The target is the Restriction system protein Mrr-like N-terminal domain-containing protein from Chloroflexota.

Target sequence: MKLSKVHEYILQALIDGATLKAHRYLDGTKSYKLHPLEGPAEPVERETVDYLKKHRLIKSNMKFPAATYLLTEEGKQATASVAEPGTMPLSARIPSQDTPN

Starting antibody Fv, numbered sequentially along each chain: VH: EVQLVQSGAEVKKPGSSVKVSCKASGYNLRYVDIHWVRQAPGQGLEWIGEIDLDDGSTKYNQKFKDRATLTVDKSTSTAYMELSSLRSEDTAVYYCARTRPASDLYYFTVWGQGTLVTVSS VL: DIQMTQSPSSVSASVGDRVTITCKASQSISSNLAWYQQKPGKSPKLLIYKGGNEDSGVPSRFSDSGSGTDFTLTISSLQPEDFATYFCQQYDSLPFTFGGGTKVEIK

All structures and binding outcomes here were computed, and none was measured in an experiment.

## Step 1: Heavy-chain Arg100

Tyrosine in place of heavy-chain Arg100, in CDR-H3, roughly preserved predicted binding. The arginine had rested on target Pro43, while the tyrosine lay along more of that loop, meeting Pro40 and Glu42 too. The pose shifted and light-chain Tyr49 reached target Pro43, but heavy-chain Tyr27 left target Tyr9 and light-chain Lys50 lost its salt bridge to target Glu45. These gains and losses may have cancelled, and the starting design remained the parent sequence.

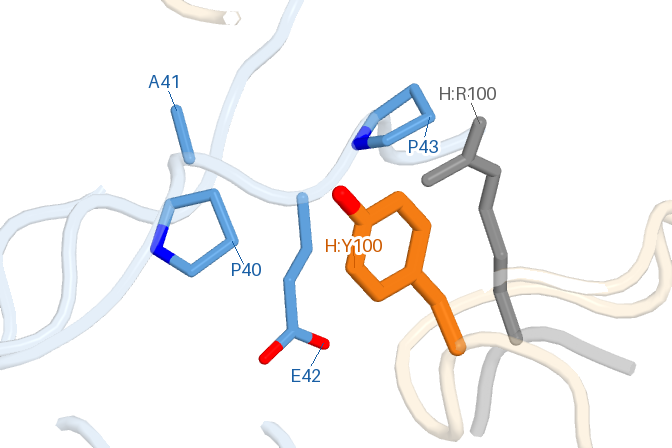
Tyrosine (orange) in place of heavy-chain Arg100 (gray), with target Pro40, Ala41, Glu42 and Pro43 in blue. Only one of the repeated predictions is pictured each time, with dashes for its possible hydrogen bonds; some don't hold up in repeat predictions, and the text doesn't count them.

## Step 2: Heavy-chain Pro101

With leucine in place of heavy-chain Pro101, in CDR-H3, modelled binding came out stronger than for the parent sequence. Leucine kept the packing against target Tyr9, and both it and heavy-chain Ala102 gained backbone hydrogen bonds to target Glu42. Unlike proline, leucine has a backbone NH to donate, which may have helped. Heavy-chain Tyr27 moved from target Tyr9 to Glu38, heavy-chain Asn28 settled against Tyr9, and heavy-chain Arg30 lost its salt bridge to target Glu8. The swap was carried forward.

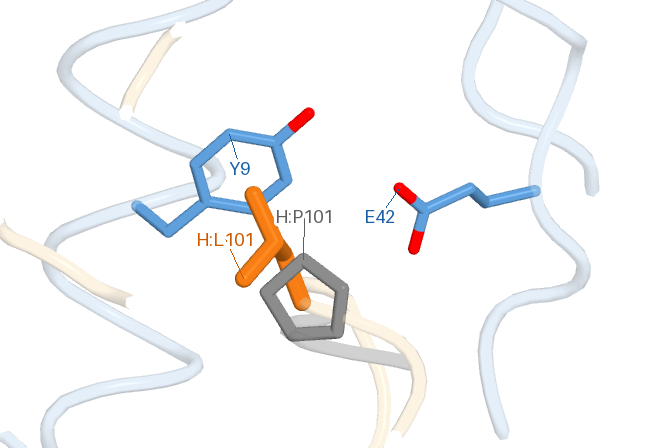
Leucine in place of heavy-chain Pro101, with target Tyr9 and Glu42.

## Step 3: Heavy-chain Tyr31

In CDR-H1, leucine in place of heavy-chain Tyr31 greatly weakened predicted binding. The tyrosine had lain against Lys5, Glu8 and Tyr9 on a target helix, and the variant could not be placed reliably on the target. A smaller, branched side chain probably could not cover the helix as the flat ring had. The swap was dropped.

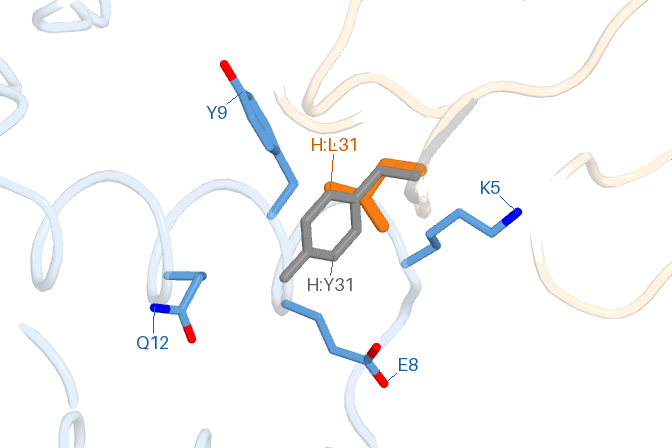
Leucine in place of heavy-chain Tyr31, overlaid on the parent pose, with target Lys5, Glu8, Tyr9 and Gln12.

## Step 4: Light-chain Glu54

Given leucine in place of light-chain Glu54, in CDR-L2, the antibody was predicted to bind better. Neither residue made lasting contact with the target, and the only gain was packing between light-chain Lys50 and target Glu45. Removing a negative charge may have suited the acidic target loop bearing Glu42 and Glu45, though the contacts did not establish this. The leucine joined the parent sequence.

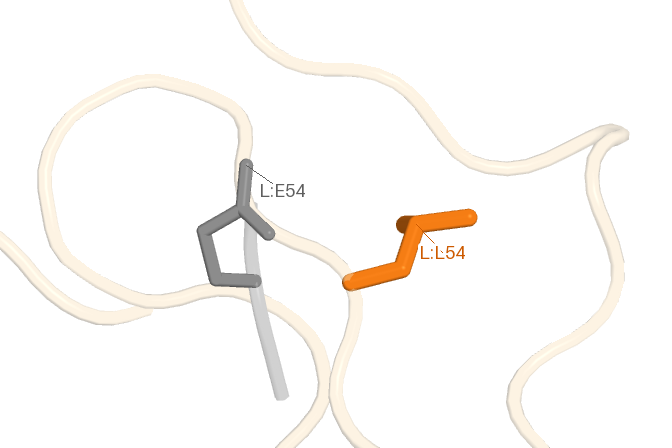
Leucine in place of light-chain Glu54, with no target residue near enough to be drawn.

## Step 5: Heavy-chain Leu101

For the variant with proline back in place of heavy-chain Leu101, computed affinity declined. Proline still met target Tyr9 but lacked the backbone hydrogen bond to target Glu42. As the pose moved, heavy-chain Ala102 lost its own bond to Glu42 and its packing against target Ile10 and Glu42. Heavy-chain Arg30 regained a backbone hydrogen bond to target Lys5 and a salt bridge to target Glu8, apparently too little to compensate. The result mirrored step 2, and leucine stayed.

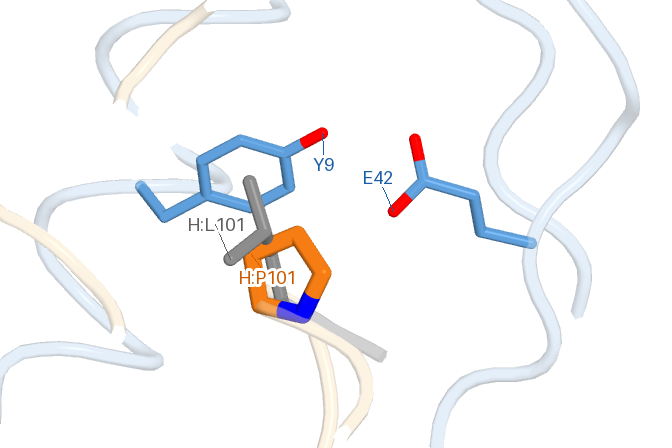
Proline in place of heavy-chain Leu101, with target Tyr9 and Glu42.

## Step 6: Light-chain Tyr49

The consequence of valine in place of light-chain Tyr49, a framework residue, was much weaker predicted binding. The tyrosine had leaned on target Pro43, whereas valine held no stable contact. The pose changed, and light-chain Lys50 lost both its packing and its salt bridge with target Glu45. Aromatic rings pair well with proline, and valine was probably too short to reach it. Tyrosine was retained.

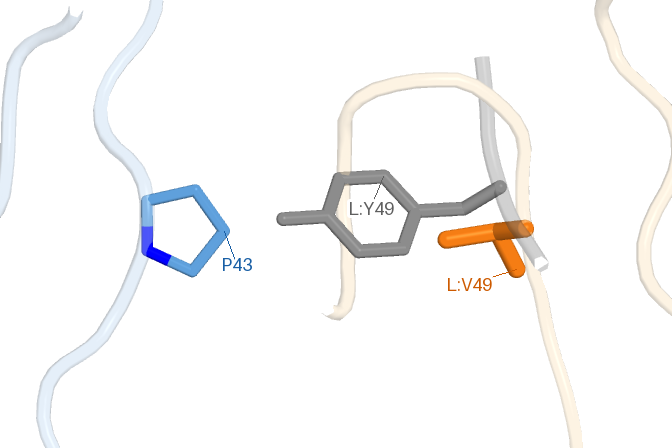
Valine in place of light-chain Tyr49, with target Pro43.

## Step 7: Heavy-chain Tyr27, Tyr31 and Ser103

With phenylalanine in place of Tyr27, histidine in place of Tyr31 and tyrosine in place of Ser103, all in the heavy chain, modelled binding came out far weaker. In the parent sequence, Tyr27 had met target Glu38, Tyr31 had covered target Lys5, Glu8 and Tyr9, and Ser103 had grazed target Val6, Pro43 and Glu45. The variant gave no dependable pose. Poorer helix packing or crowding in CDR-H3 was plausible, but this step could not assign blame to any single swap. All three were discarded.

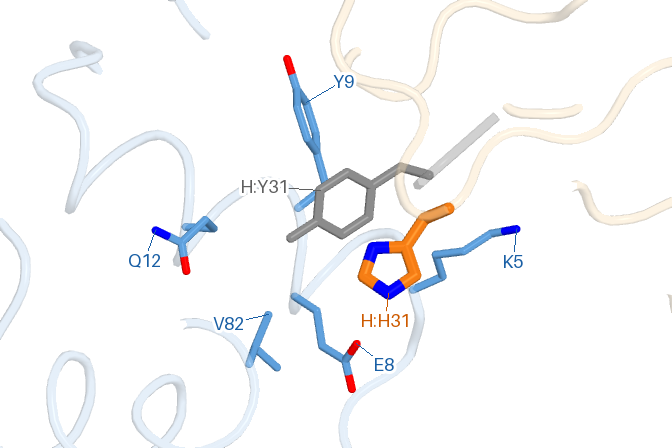
Histidine in place of heavy-chain Tyr31, overlaid on the parent pose, with target Lys5, Glu8, Tyr9, Gln12 and Val82.

## Step 8: Heavy-chain Ser103

In CDR-H3, aspartate in place of heavy-chain Ser103 sharply weakened predicted binding. Although the serine had only brushed target Val6, Pro43 and Glu45, the variant's position on the target became uncertain. A carboxylate so close to Glu45 would probably be repelled, which suggested that even a light contact could restrict the choice of residue. Serine stayed.

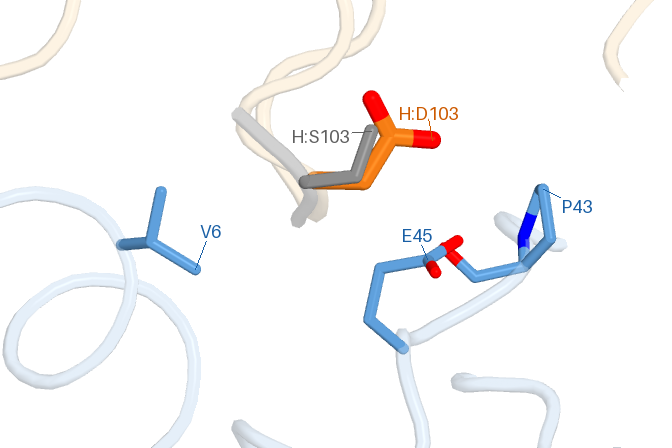
Aspartate in place of heavy-chain Ser103, overlaid on the parent pose, with target Val6, Pro43 and Glu45.

## Step 9: Heavy-chain Tyr31

Given glutamate in place of heavy-chain Tyr31, the antibody was expected to bind far worse. The ring that had covered target Lys5, Glu8 and Tyr9 was gone, and no trustworthy pose emerged. Repulsion from Glu8 may have contributed, but neutral leucine had also fared badly, so loss of the tyrosine's packing was the simpler inference. The swap was rejected.

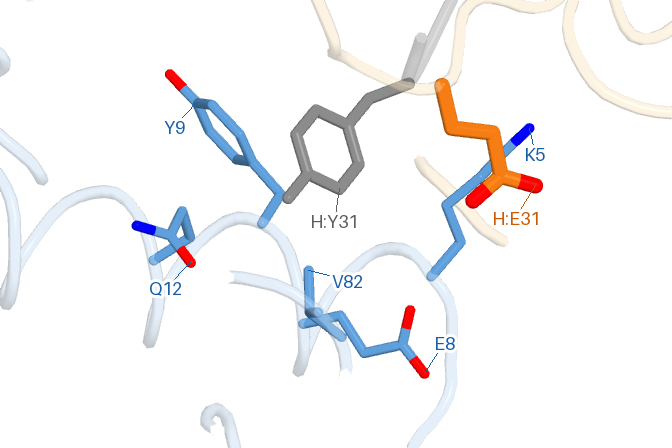
Glutamate in place of heavy-chain Tyr31, overlaid on the parent pose, with target Lys5, Glu8, Tyr9, Gln12 and Val82.

## Step 10: Heavy-chain Tyr27

For the variant with alanine in place of heavy-chain Tyr27, in CDR-H1, computed affinity held about steady. Alanine gave up the packing against target Glu38 and found no lasting replacement as the pose shifted. That contact therefore appeared dispensable, in contrast to those of nearby heavy-chain Tyr31. The parent sequence was unchanged.

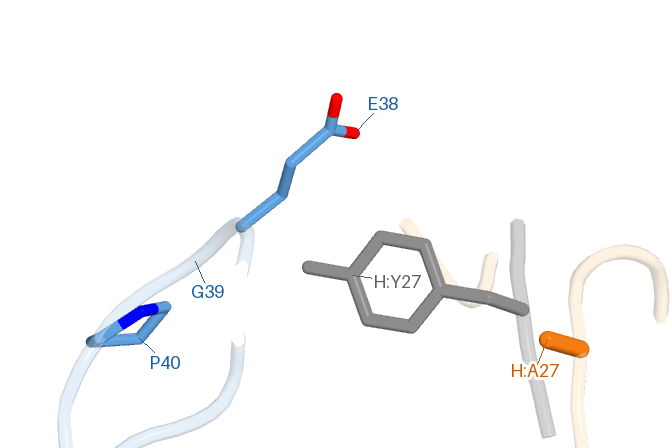
Alanine in place of heavy-chain Tyr27, with target Glu38, Gly39 and Pro40.

## Step 11: Heavy-chain Asp104

Phenylalanine in place of heavy-chain Asp104, in CDR-H3, brought a large loss of predicted binding. The aspartate had made only marginal contact with target Val6, and the variant could not be positioned with confidence. Although valine is hydrophobic, a bulky ring may not have fitted beside it, or the binder's loop may have depended on the aspartate's polar group. Aspartate was kept.

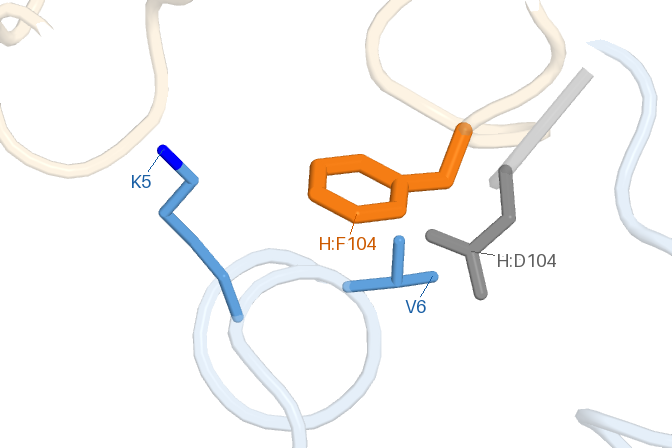
Phenylalanine in place of heavy-chain Asp104, overlaid on the parent pose, with target Lys5 and Val6.

## Step 12: Heavy-chain Tyr27

With phenylalanine in place of heavy-chain Tyr27, this time alone, modelled binding came out weaker than for the parent sequence. The ring no longer rested on target Glu38. Heavy-chain Asn28 also left target Tyr9 and light-chain Lys50 stopped packing against target Glu45, although heavy-chain Arg30 recovered its salt bridge to target Glu8. Alanine had lacked the hydroxyl and the Glu38 contact without penalty, so the changes elsewhere were the likelier cause. The swap was set aside.

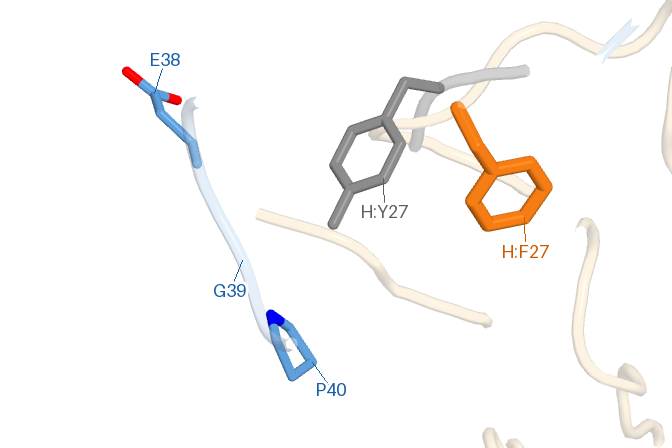
Phenylalanine in place of heavy-chain Tyr27, with target Glu38, Gly39 and Pro40.

## Step 13: Light-chain Lys50

In CDR-L2, serine in place of light-chain Lys50 left predicted binding much as it was. The lysine's packing and salt bridge with target Glu45 disappeared, and serine made no persistent contact. Heavy-chain Ser103 formed a hydrogen bond to Glu45 instead, which may have offset the loss. The parent sequence kept its lysine.

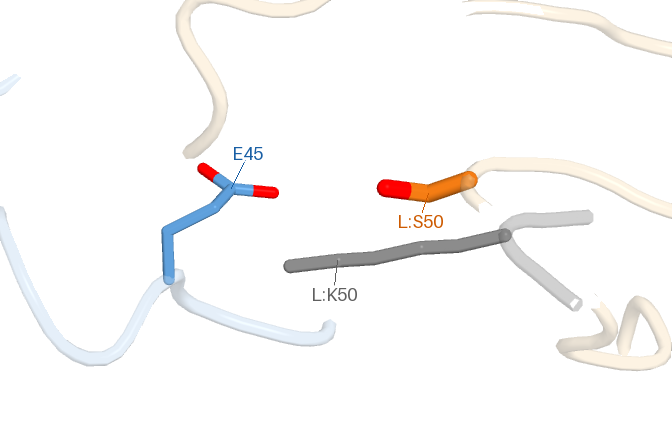
Serine in place of light-chain Lys50, with target Glu45.

## Step 14: Heavy-chain Arg30

Given leucine in place of heavy-chain Arg30, in CDR-H1, the antibody was predicted to bind much worse. The arginine had only skimmed target Lys5, Gln12 and Val82, yet the variant had no reliable pose. Such faint contacts did not explain the size of the loss. Arginine had paired with target Glu8 in other variants, so its charge may have mattered. The swap was not kept.

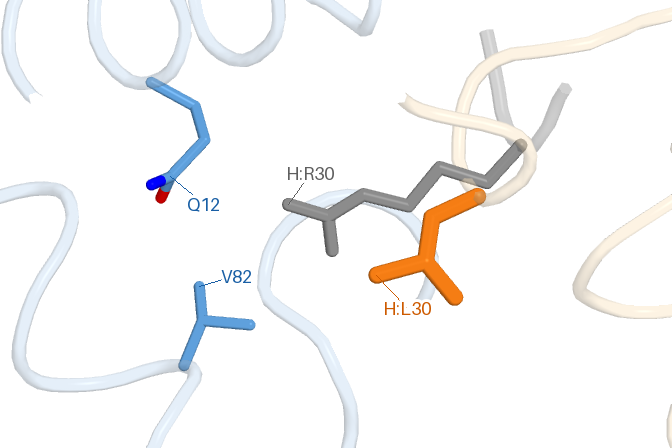
Leucine in place of heavy-chain Arg30, with target Gln12 and Val82.

## Step 15: Heavy-chain Thr99, Arg100 and Leu101

For the variant with lysine in place of Thr99, tyrosine in place of Arg100 and proline in place of Leu101, all in heavy-chain CDR-H3, computed affinity improved. Lysine lightly touched target Val6, where threonine had made no stable contact. Tyrosine extended the packing from target Pro43 to Glu42, while proline stayed on target Tyr9 but gave up the backbone hydrogen bond to Glu42.

In the shifted pose, heavy-chain Arg30 and Asp54 gained salt bridges to target Glu8 and Lys5 respectively, and heavy-chain Ser103 hydrogen-bonded to target Glu45. Heavy-chain Asp33 lost its salt bridge to target Lys5, heavy-chain Asn28 left target Tyr9, and light-chain Lys50 lost its packing against target Glu45. Tried singly in earlier backgrounds, the tyrosine had been neutral and the proline harmful, so context seemed to matter. Lysine was never tried alone and could not be given the credit. All three swaps were carried forward.

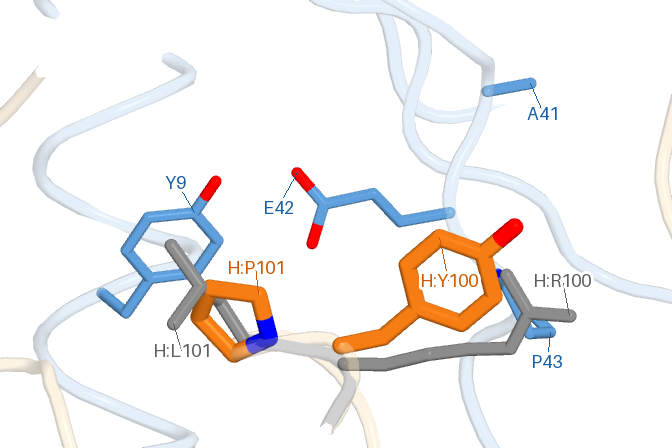
Proline in place of heavy-chain Leu101 and tyrosine in place of heavy-chain Arg100, with target Tyr9, Ala41, Glu42 and Pro43.

## Step 16: Heavy-chain Pro101, Leu105 and Tyr107

Lysine in place of Pro101, asparagine in place of Leu105 and methionine in place of Tyr107, all in heavy-chain CDR-H3, roughly preserved predicted binding. Lysine kept the contact with target Tyr9 and added a backbone hydrogen bond to target Glu42. Asparagine lay against target Glu45 as leucine had and also hydrogen-bonded to it, while methionine, like tyrosine, only grazed target Pro43. The new bonds may merely have repaid the cost of taking polar groups out of water. The parent sequence stood.

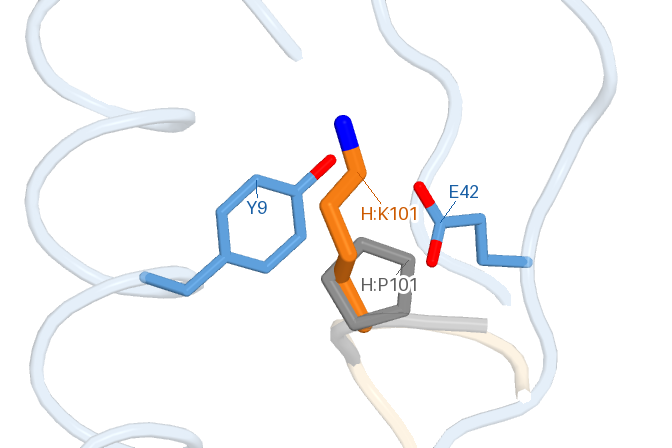
Lysine in place of heavy-chain Pro101, with target Tyr9 and Glu42.

## The final design and what the predictions favored

The best design was that of step 15, with a confidently modelled interface and far better predicted binding than the start. It carried lysine in place of heavy-chain Thr99, tyrosine in place of heavy-chain Arg100 and leucine in place of light-chain Glu54.

Final sequence: VH: EVQLVQSGAEVKKPGSSVKVSCKASGYNLRYVDIHWVRQAPGQGLEWIGEIDLDDGSTKYNQKFKDRATLTVDKSTSTAYMELSSLRSEDTAVYYCARKYPASDLYYFTVWGQGTLVTVSS VL: DIQMTQSPSSVSASVGDRVTITCKASQSISSNLAWYQQKPGKSPKLLIYKGGNLDSGVPSRFSDSGSGTDFTLTISSLQPEDFATYFCQQYDSLPFTFGGGTKVEIK

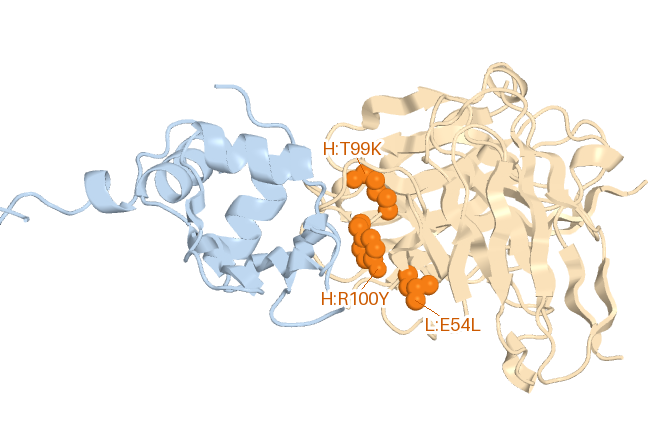
The whole final complex, with the target pale blue, the binder pale orange and the side chains that differ from the start as orange spheres.

Along the target helix, the predictions favored tyrosine at heavy-chain 31 against Glu8 and Tyr9, and arginine at heavy-chain 30 to pair with Glu8. Heavy-chain Asp52 and Asp54 paired with target Lys5, and heavy-chain Ala102 fitted against target Tyr9 and Ile10 with a backbone hydrogen bond to Glu42, although these binder positions were never varied. Heavy-chain 101 packed against target Tyr9 as proline, leucine or lysine, and the preference appeared to depend on its neighbors.

Along the target's acidic loop, they favored an aromatic ring at light-chain 49 against Pro43, joined by heavy-chain Tyr100 in combination with Lys99 and Pro101. They also favored a small, neutral hydrogen-bond donor at heavy-chain 103 beside target Glu45, and aspartate at heavy-chain 104. That aspartate met target Val6 and hydrogen-bonded to target Thr48 and, through the backbone, to Glu45 despite their like charges. Away from direct contact, leucine was preferred to glutamate at light-chain 54.

The swaps to avoid, on these predictions, were replacing heavy-chain Arg30 or Tyr31, shortening light-chain Tyr49, adding negative charge at heavy-chain 103 and putting a bulky ring at heavy-chain 104. There was more latitude at light-chain 50, which accepted serine, and at heavy-chain 27, which accepted alanine though not phenylalanine.